# Pairing a strand and covering a hydrophobic patch on IF-1

An exposed β-strand edge needs backbone hydrogen-bond partners, while a hydrophobic patch beside it needs side chains of matching shape. This site on translation initiation factor IF-1, taken from metagenomes, asks an 87-residue minibinder to supply both amid charged neighbours.

Target sequence: MSKIEYEMKPVEDKRVKTSRSIFDPLIDDFIRSGAELVEIVVEGRTTGYMVAQLRKRLEKRELDVEVSPGYDVLYLEKKKQTL

Starting binder: HKIRIRVRVRFPPRRSEEEMRRVEEELRAEARRIAAGVPGARLVSVRAEYTPRRGTFYTYEIEAPASLSDEEVALILYLIARFIQSQ

Predicted starting complex, target first:
């Protein structure tokens, strides 16, 4: 299978290809944004992989984001605070 | 043979429709670039909507080969989300 070739590059610098998952930066960007909710639908395909990857990182880092799975959908939502 | 990837992002209400149209145009341009870098992928639609009660929504939709791995799908989602979140 081909890999996606898109990546962000500075003009003269080789970026270290991430050996890390893209899911941490995705979570970080969501937290830093003013976004309240993200809905991701991948028609014809389960979102189970993405849900598992996101949950693992959110739990390990103890972040204020919740992942909610649906049929072929997932939601990212900022947690409400509880005491 | 193909999969459809749709992302919708909700923000609190924005003040200006002009700002929304500008962001929508920039999102469309970025989404086209991302799709062009993926063999067999195509940008289907981009839309920005403002509602006084529910907020501002940005939605994009890309059609891509079903042969993409889960990691490749996740990369597409990350690149577009990063762009939206930077606005």
């Amino acid at each position: 299978m081909s890999k996606i070739e898109y990546e962000m590059k500075p003009v003269e610098d080789k970026r270290v290809k991430t050996s890390r998952s893209i899911f941490d930066p995705l979570i970080d960007d969501f937290i830093r944004s003013g976004a309240e909710l993200v809905e991701i639908v991948v028609e014809g395909r389960t979102t189970g992989y993405m849900v598992a990857q996101l949950r693992k990182r959110l739990e390990k880092r103890e972040l204020d984001v919740e992942v909610s799975p649906g049929y072929d959908v997932l939601y990212l939502e900022k947690k409400k605070q509880t005491l | 043979h193909k999969i459809r990837i749709r992302v919708r992002v909700r923000f609190p209400p924005r003040r200006s429709e002009e700002e929304m149209r500008r962001v929508e145009e920039e999102l469309r341009a970025e989404a086209r670039r991302i799709a062009a870098g993926v063999p067999g992928a195509r940008l289907v639609s981009v839309r920005a909507e403002y509602t006084p009660r529910r907020g501002t929504f940005y939605t994009y939709e890309i059609e891509a080969p079903a042969s993409l791995s889960d990691e490749e799908v996740a990369l597409i989602l990350y690149l577009i989300a990063r762009f939206i979140q930077s606005q």

All structures and outcomes here are computed rather than measured, with binding changes reflecting how a structure prediction model rates each variant's interface.

The binder's first strand pairs with the target from Glu36 to Glu43, and its second helix covers target Phe23, Leu26, Ile40 and Met50. Each candidate is made from the baseline, the best design so far, and replaces it only if it fares better. Mutations always belong to the binder.

## The strand edge and the hydrophobic patch

Val7→Ala + Leu79→Ile alters a strand residue resting on target Ile40 and a helix residue with no stable target contact. Carrying both, the binder is predicted to be weaker than the baseline. Ala7 only grazes the target, and the pose shifts, plausibly because a supporting side chain has shrunk.

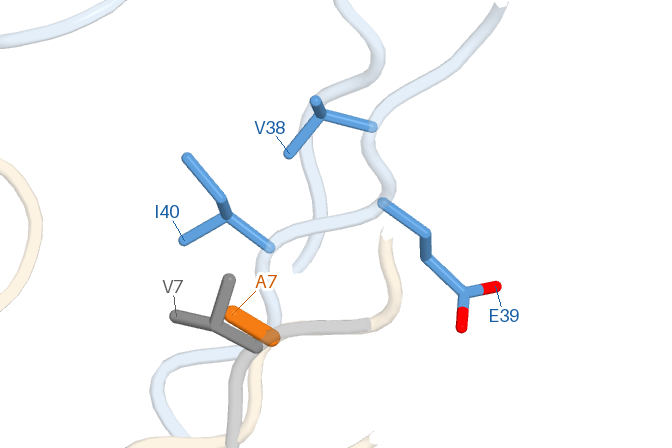
Val7→Ala beside target Val38, Glu39 and Ile40, with the old side chain gray, the new orange and the target blue. The close-ups each come from a single predicted structure, whose polar contacts are dashed; the text goes by what most predictions agree on, which may be fewer bonds.

Pro13→Gly + Leu77→Ala changes a loop residue without a steady partner and a helix residue touching target Ile40 and Met50. Set against the baseline, its predicted binding is superior, and both mutations are carried forward. Ala77 keeps only the Ile40 contact. A smaller side chain may let the helix settle, though the loop could also contribute.

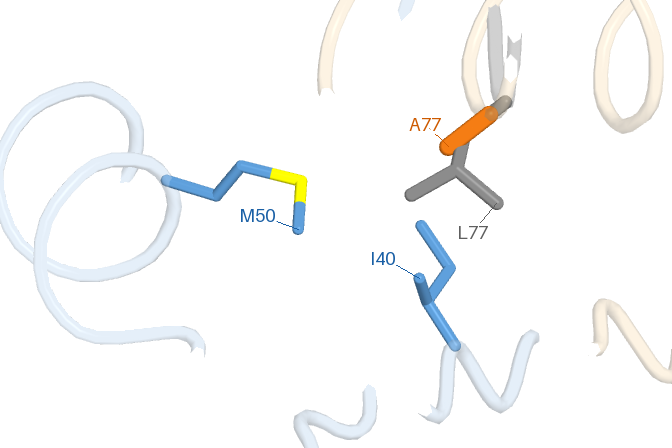
Leu77→Ala beside target Ile40 and Met50.

Arg4→Glu + Tyr78→Met replaces a strand partner of target Glu43 and a helix ring lying on target Ile22, Pro25 and Leu26. The computed comparison is a tie. Glu4 keeps the backbone hydrogen bond despite facing a like charge, while Met78 trades target Pro25 for Phe23 and Met50. The effects may be small or may cancel.

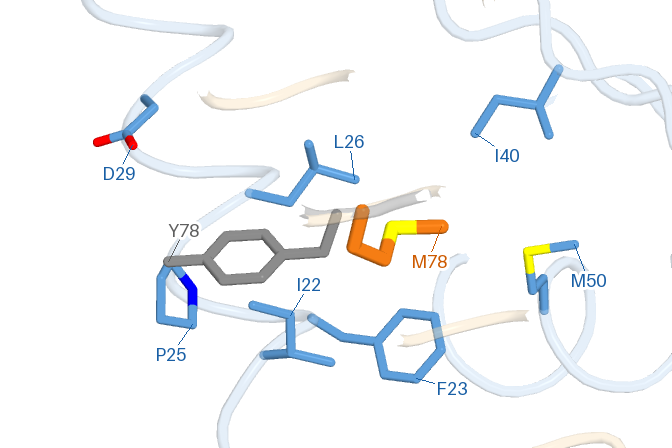
Tyr78→Met among target Ile22, Phe23, Leu26 and Met50.

## The rim around target Arg45

Gly37→Asn + Asp70→Glu changes a first-helix residue that brushes the target and an acid that touches target Tyr49 and forms a salt bridge with Arg45. In the model, this candidate seems to bind about as strongly as the baseline. Glu70 preserves both interactions, suggesting that either acid can reach.

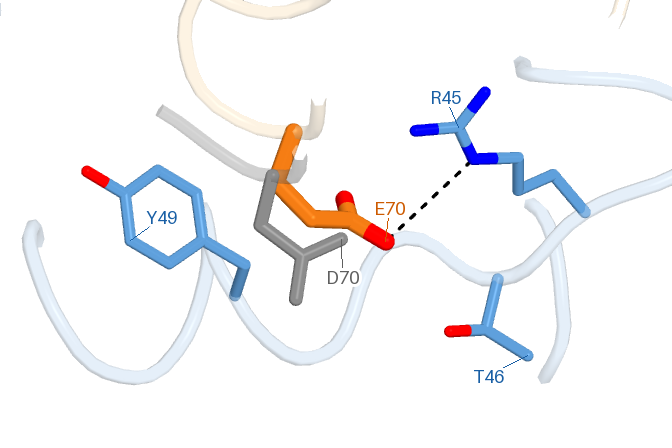
Asp70→Glu beside target Arg45 and Tyr49.

Leu68→Arg + Glu71→Gly alters a loop residue whose backbone bonds to target Arg45 and a helix residue against target Ser19 and Tyr49. With these, the binder is expected to be far weaker. No reliable pose emerges, so contacts cannot explain why. Glycine may loosen the helix, or the new arginine may repel target Arg45.

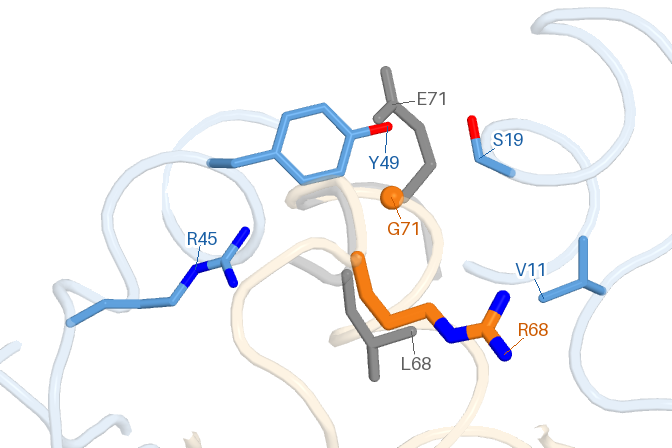
Leu68→Arg + Glu71→Gly laid onto the baseline pose, near target Ser19, Arg45 and Tyr49.

## The paired strand and the helix face

Arg8→Lys + Arg10→His changes strand residues paired with target Glu39 and with target Glu36 and Leu37, respectively. Modelled binding is indistinguishable from the baseline's. The salt bridge to target Glu36 disappears but the backbone bonds survive, so pairing appears to matter more than that charge.

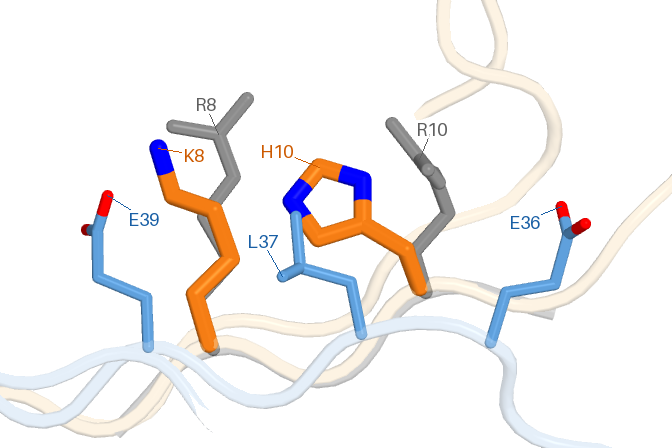
Arg8→Lys + Arg10→His opposite target Glu36, Leu37 and Glu39.

Val7→Leu + Ala74→Leu enlarges the strand residue on target Ile40 and the helix residue on target Phe23 and Met50. The predicted advantage goes to the baseline. Leu74 also reaches target Ile22, but the pose shifts and binder Asp70 and Glu71 leave target Tyr49. Extra bulk may wedge the helix away.

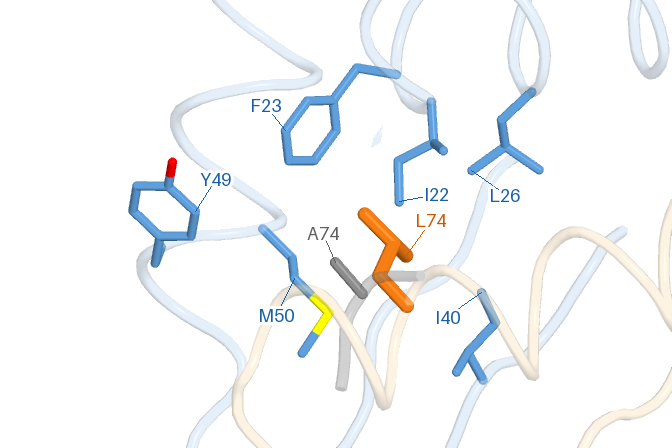
Ala74→Leu among target Ile22, Phe23 and Met50.

Phe11→Tyr + Tyr78→Trp modifies the rings over target Gly34 and Ala35 and over target Ile22, Pro25 and Leu26. This candidate seems, by prediction, to bind less strongly. Tyr11 keeps its partners, whereas Trp78 retains only Leu26, hinting that the larger ring fits poorly.

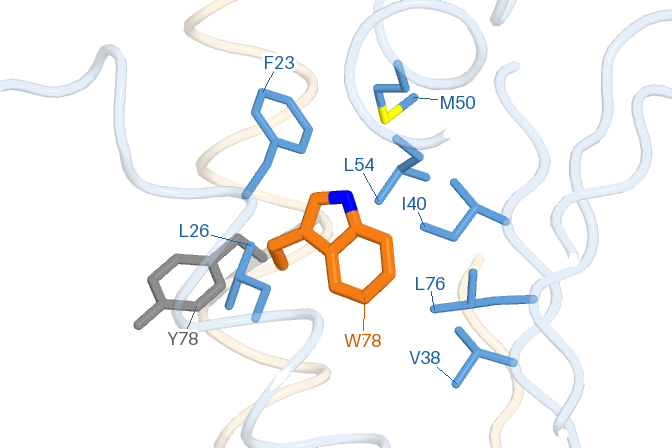
Tyr78→Trp near target Phe23, Leu26 and Ile40.

Ile3→Val + Arg8→Lys shortens strand residues touching target Gly44 and Arg45, and target Glu39. The resulting binder is predicted to be no different from the baseline. Val3 keeps only Arg45 and Lys8 only its backbone bond, so the lost side-chain contacts look dispensable.

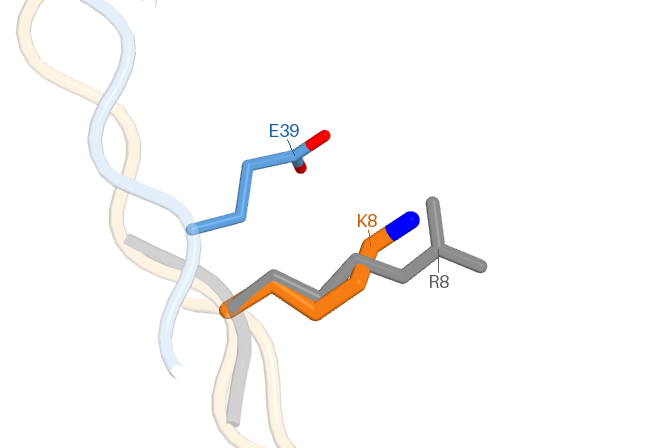
Arg8→Lys opposite target Glu39.

Ile3→Tyr + Ala74→Leu adds bulk over target Gly44 and Arg45 and over target Phe23 and Met50. Against the baseline, computed binding is inferior. Tyr3 keeps its partners and Leu74 adds target Ile22, but binder Glu71 again loses target Tyr49. The repetition points toward crowding at position 74.

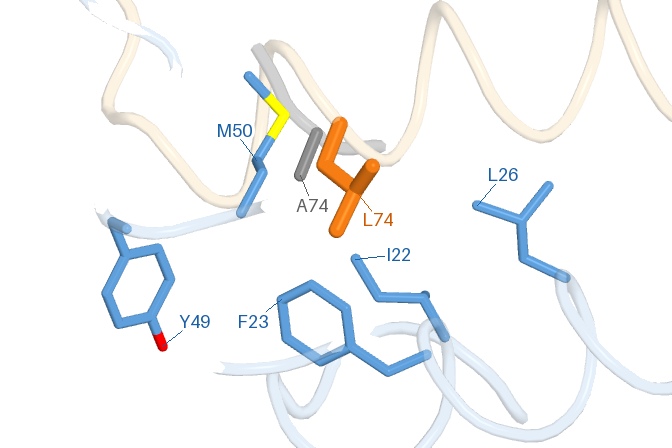
Ala74→Leu near target Ile22, Phe23, Tyr49 and Met50.

Asp70→Pro + Ala74→Lys replaces the acid paired with target Arg45 and the methyl group on target Phe23 and Met50. The prediction favors the baseline by a wide margin. The model cannot place this binder with confidence. Burying a long, charged lysine among hydrophobic residues is one likely cost, and losing the salt bridge could be another.

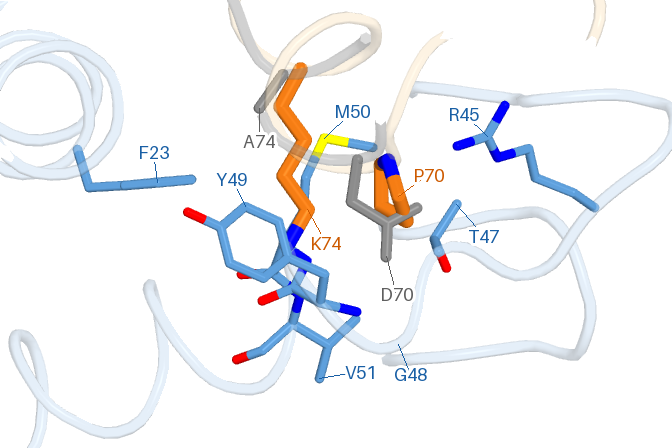
Asp70→Pro + Ala74→Lys laid onto the baseline pose, near target Phe23, Arg45, Tyr49 and Met50.

## The ends of the second helix

Pro12→Lys + Glu71→Leu changes a loop residue on target Glu36 and the helix residue on target Ser19 and Tyr49. Expected binding is about as strong as the baseline's. Both newcomers keep those contacts, suggesting that position 71 does not need a charge.

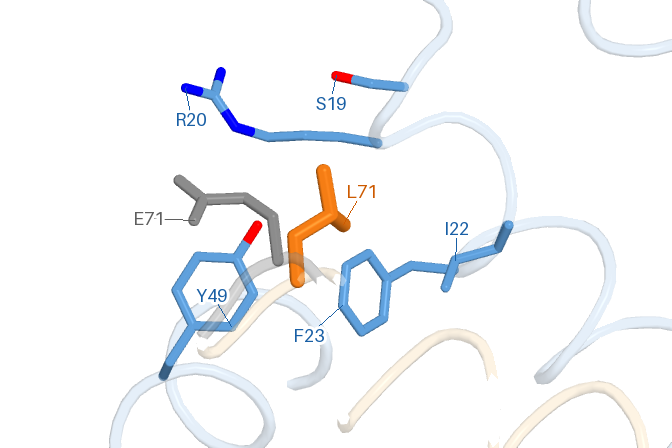
Glu71→Leu beside target Ser19 and Tyr49.

Gln85→Leu replaces a polar residue at the helix's far end, against target Phe30, Ser33 and Val38. Carrying it, the binder is predicted to be stronger, and it becomes the baseline. Leu85 touches target Asp29, Phe30 and Ser33. This lone mutation earns the credit, presumably because leucine covers a partly nonpolar surface without taking an amide out of water.

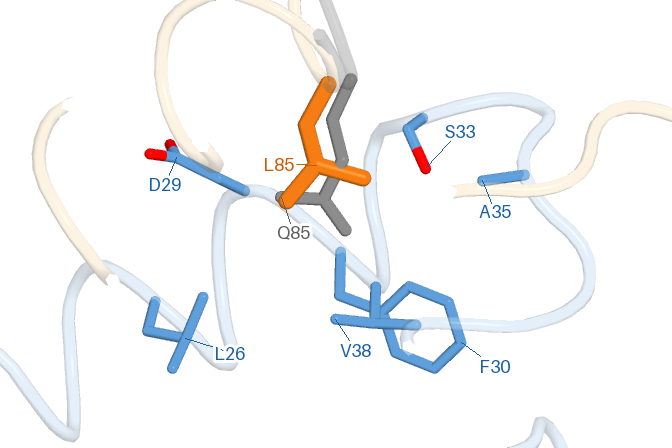
Gln85→Leu among target Asp29, Phe30, Ser33 and Val38.

## The scaffold and the interface margins

Arg33→Asp + Tyr60→Gly alters first-helix and third-strand residues, neither in steady contact with the target. Predicted binding is superior to the baseline's, so both are kept. Neither new residue engages the target. Binder Ile3 regains contact with target Arg45, but that hardly explains the gain.

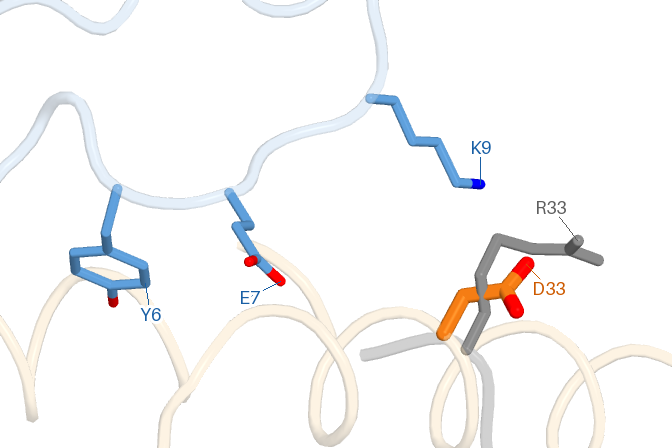
Arg33→Asp with target Tyr6, Glu7 and Lys9.

Ile3→Tyr + Ala36→Arg changes the strand residue on target Arg45 and a first-helix residue without a lasting partner. The modelled result is a tie. Tyr3 adds target Gly44, and Arg36 stays unengaged. Tolerance of Tyr3 here strengthens the earlier case against Leu74.

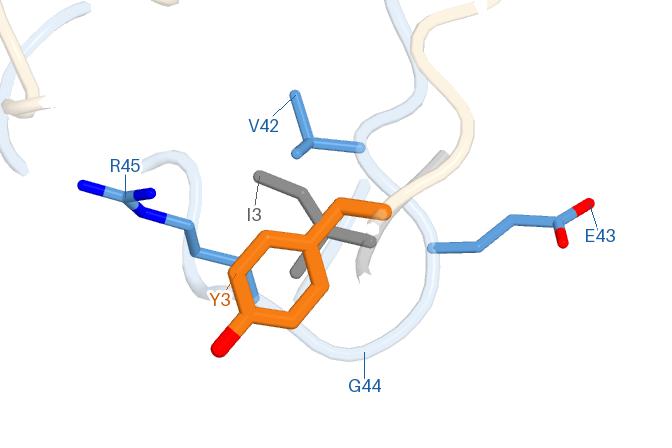
Ile3→Tyr beside target Gly44 and Arg45.

Asp33→Arg + Arg54→Glu reverses charges in the first helix and third strand, both lacking stable target contacts. The candidate seems to bind about as strongly in the model. Neither gains a partner. Because restoring Arg33 has no apparent cost, Gly60 may account for the earlier gain, though Glu54 clouds that inference.

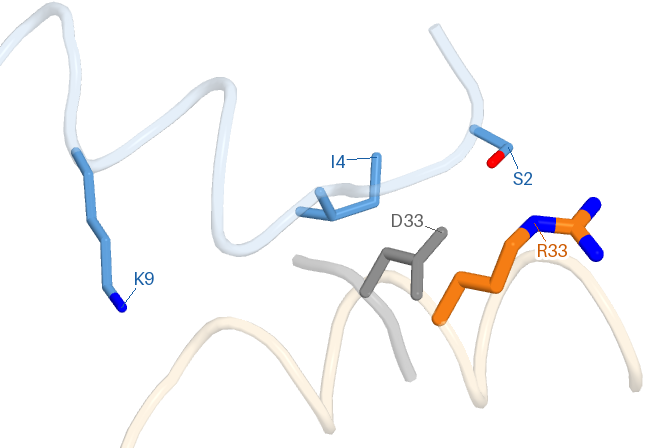
Asp33→Arg with target Ser2, Ile4 and Lys9.

Asp70→Pro alone removes the acid touching target Arg45 and Tyr49. This binder is expected to be no different from the baseline. Pro70 loses the salt bridge but stays on Tyr49, and proline is often comfortable at a helix's start. Lys74 is therefore the likelier cause of the earlier large drop, although the baseline has since changed.

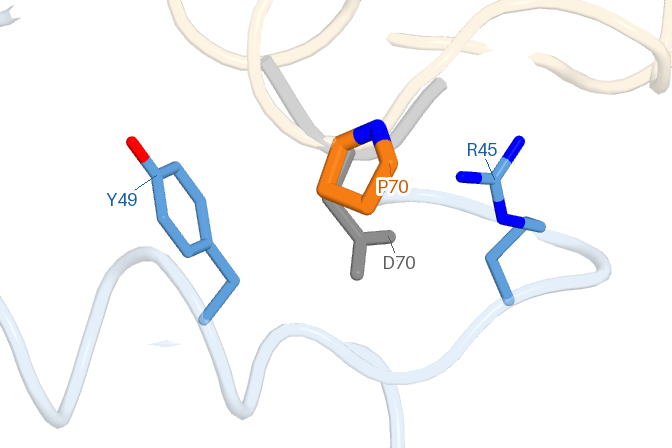
Asp70→Pro beside target Arg45 and Tyr49.

Val9→Ala + Glu71→Gln changes the strand residue on target Val38 and the helix residue on target Ser19 and Tyr49. Set against the baseline, its computed binding is indistinguishable. Ala9 only skims the target and Gln71 keeps just Tyr49, so the lost contacts apparently contribute little.

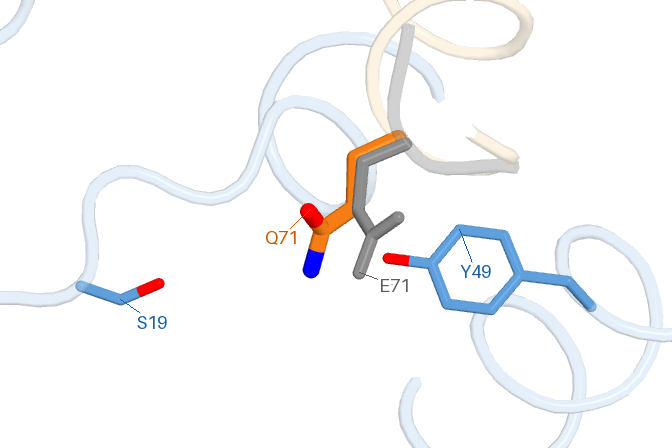
Glu71→Gln beside target Ser19 and Tyr49.

## The whole interface

The best design carries Pro13→Gly + Arg33→Asp + Tyr60→Gly + Leu77→Ala + Gln85→Leu. Its interface is modelled with confidence, and it is predicted to bind far better than the start.

Final binder: HKIRIRVRVRFPGRRSEEEMRRVEEELRAEARDIAAGVPGARLVSVRAEYTPRRGTFYTGEIEAPASLSDEEVALIAYLIARFILSQ

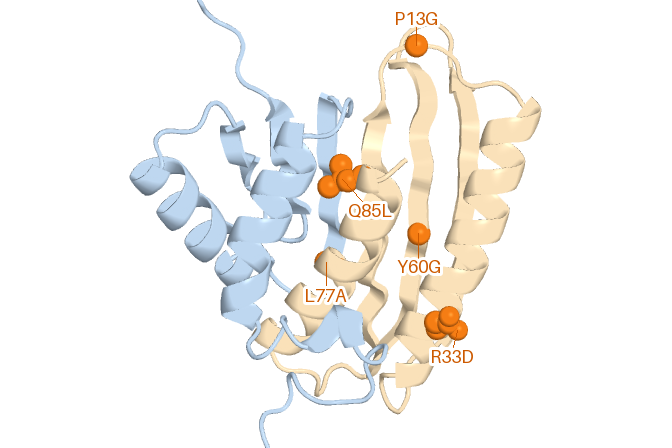
The final complex, with the target pale blue, the binder pale orange and side chains that differ from the start as orange spheres.

The predictions favor a binder whose residues 4, 6, 8 and 10 pair through their backbones with the target's strand edge. Side chains tolerate change at 4, 8 and 10, whereas valine appears best at 7: candidates with a smaller or larger residue both fall behind, though each has a second mutation.

On the binder's helix, the predictions favor small residues at 74 and 77, tyrosine or perhaps methionine at 78, and hydrophobic leucine at 85 against target Phe30. The salt bridges from binder positions 10 and 70 look optional. The features to avoid, all inferred from paired mutations, are bulk or charge at 74, tryptophan at 78, and arginine at 68 combined with glycine at 71.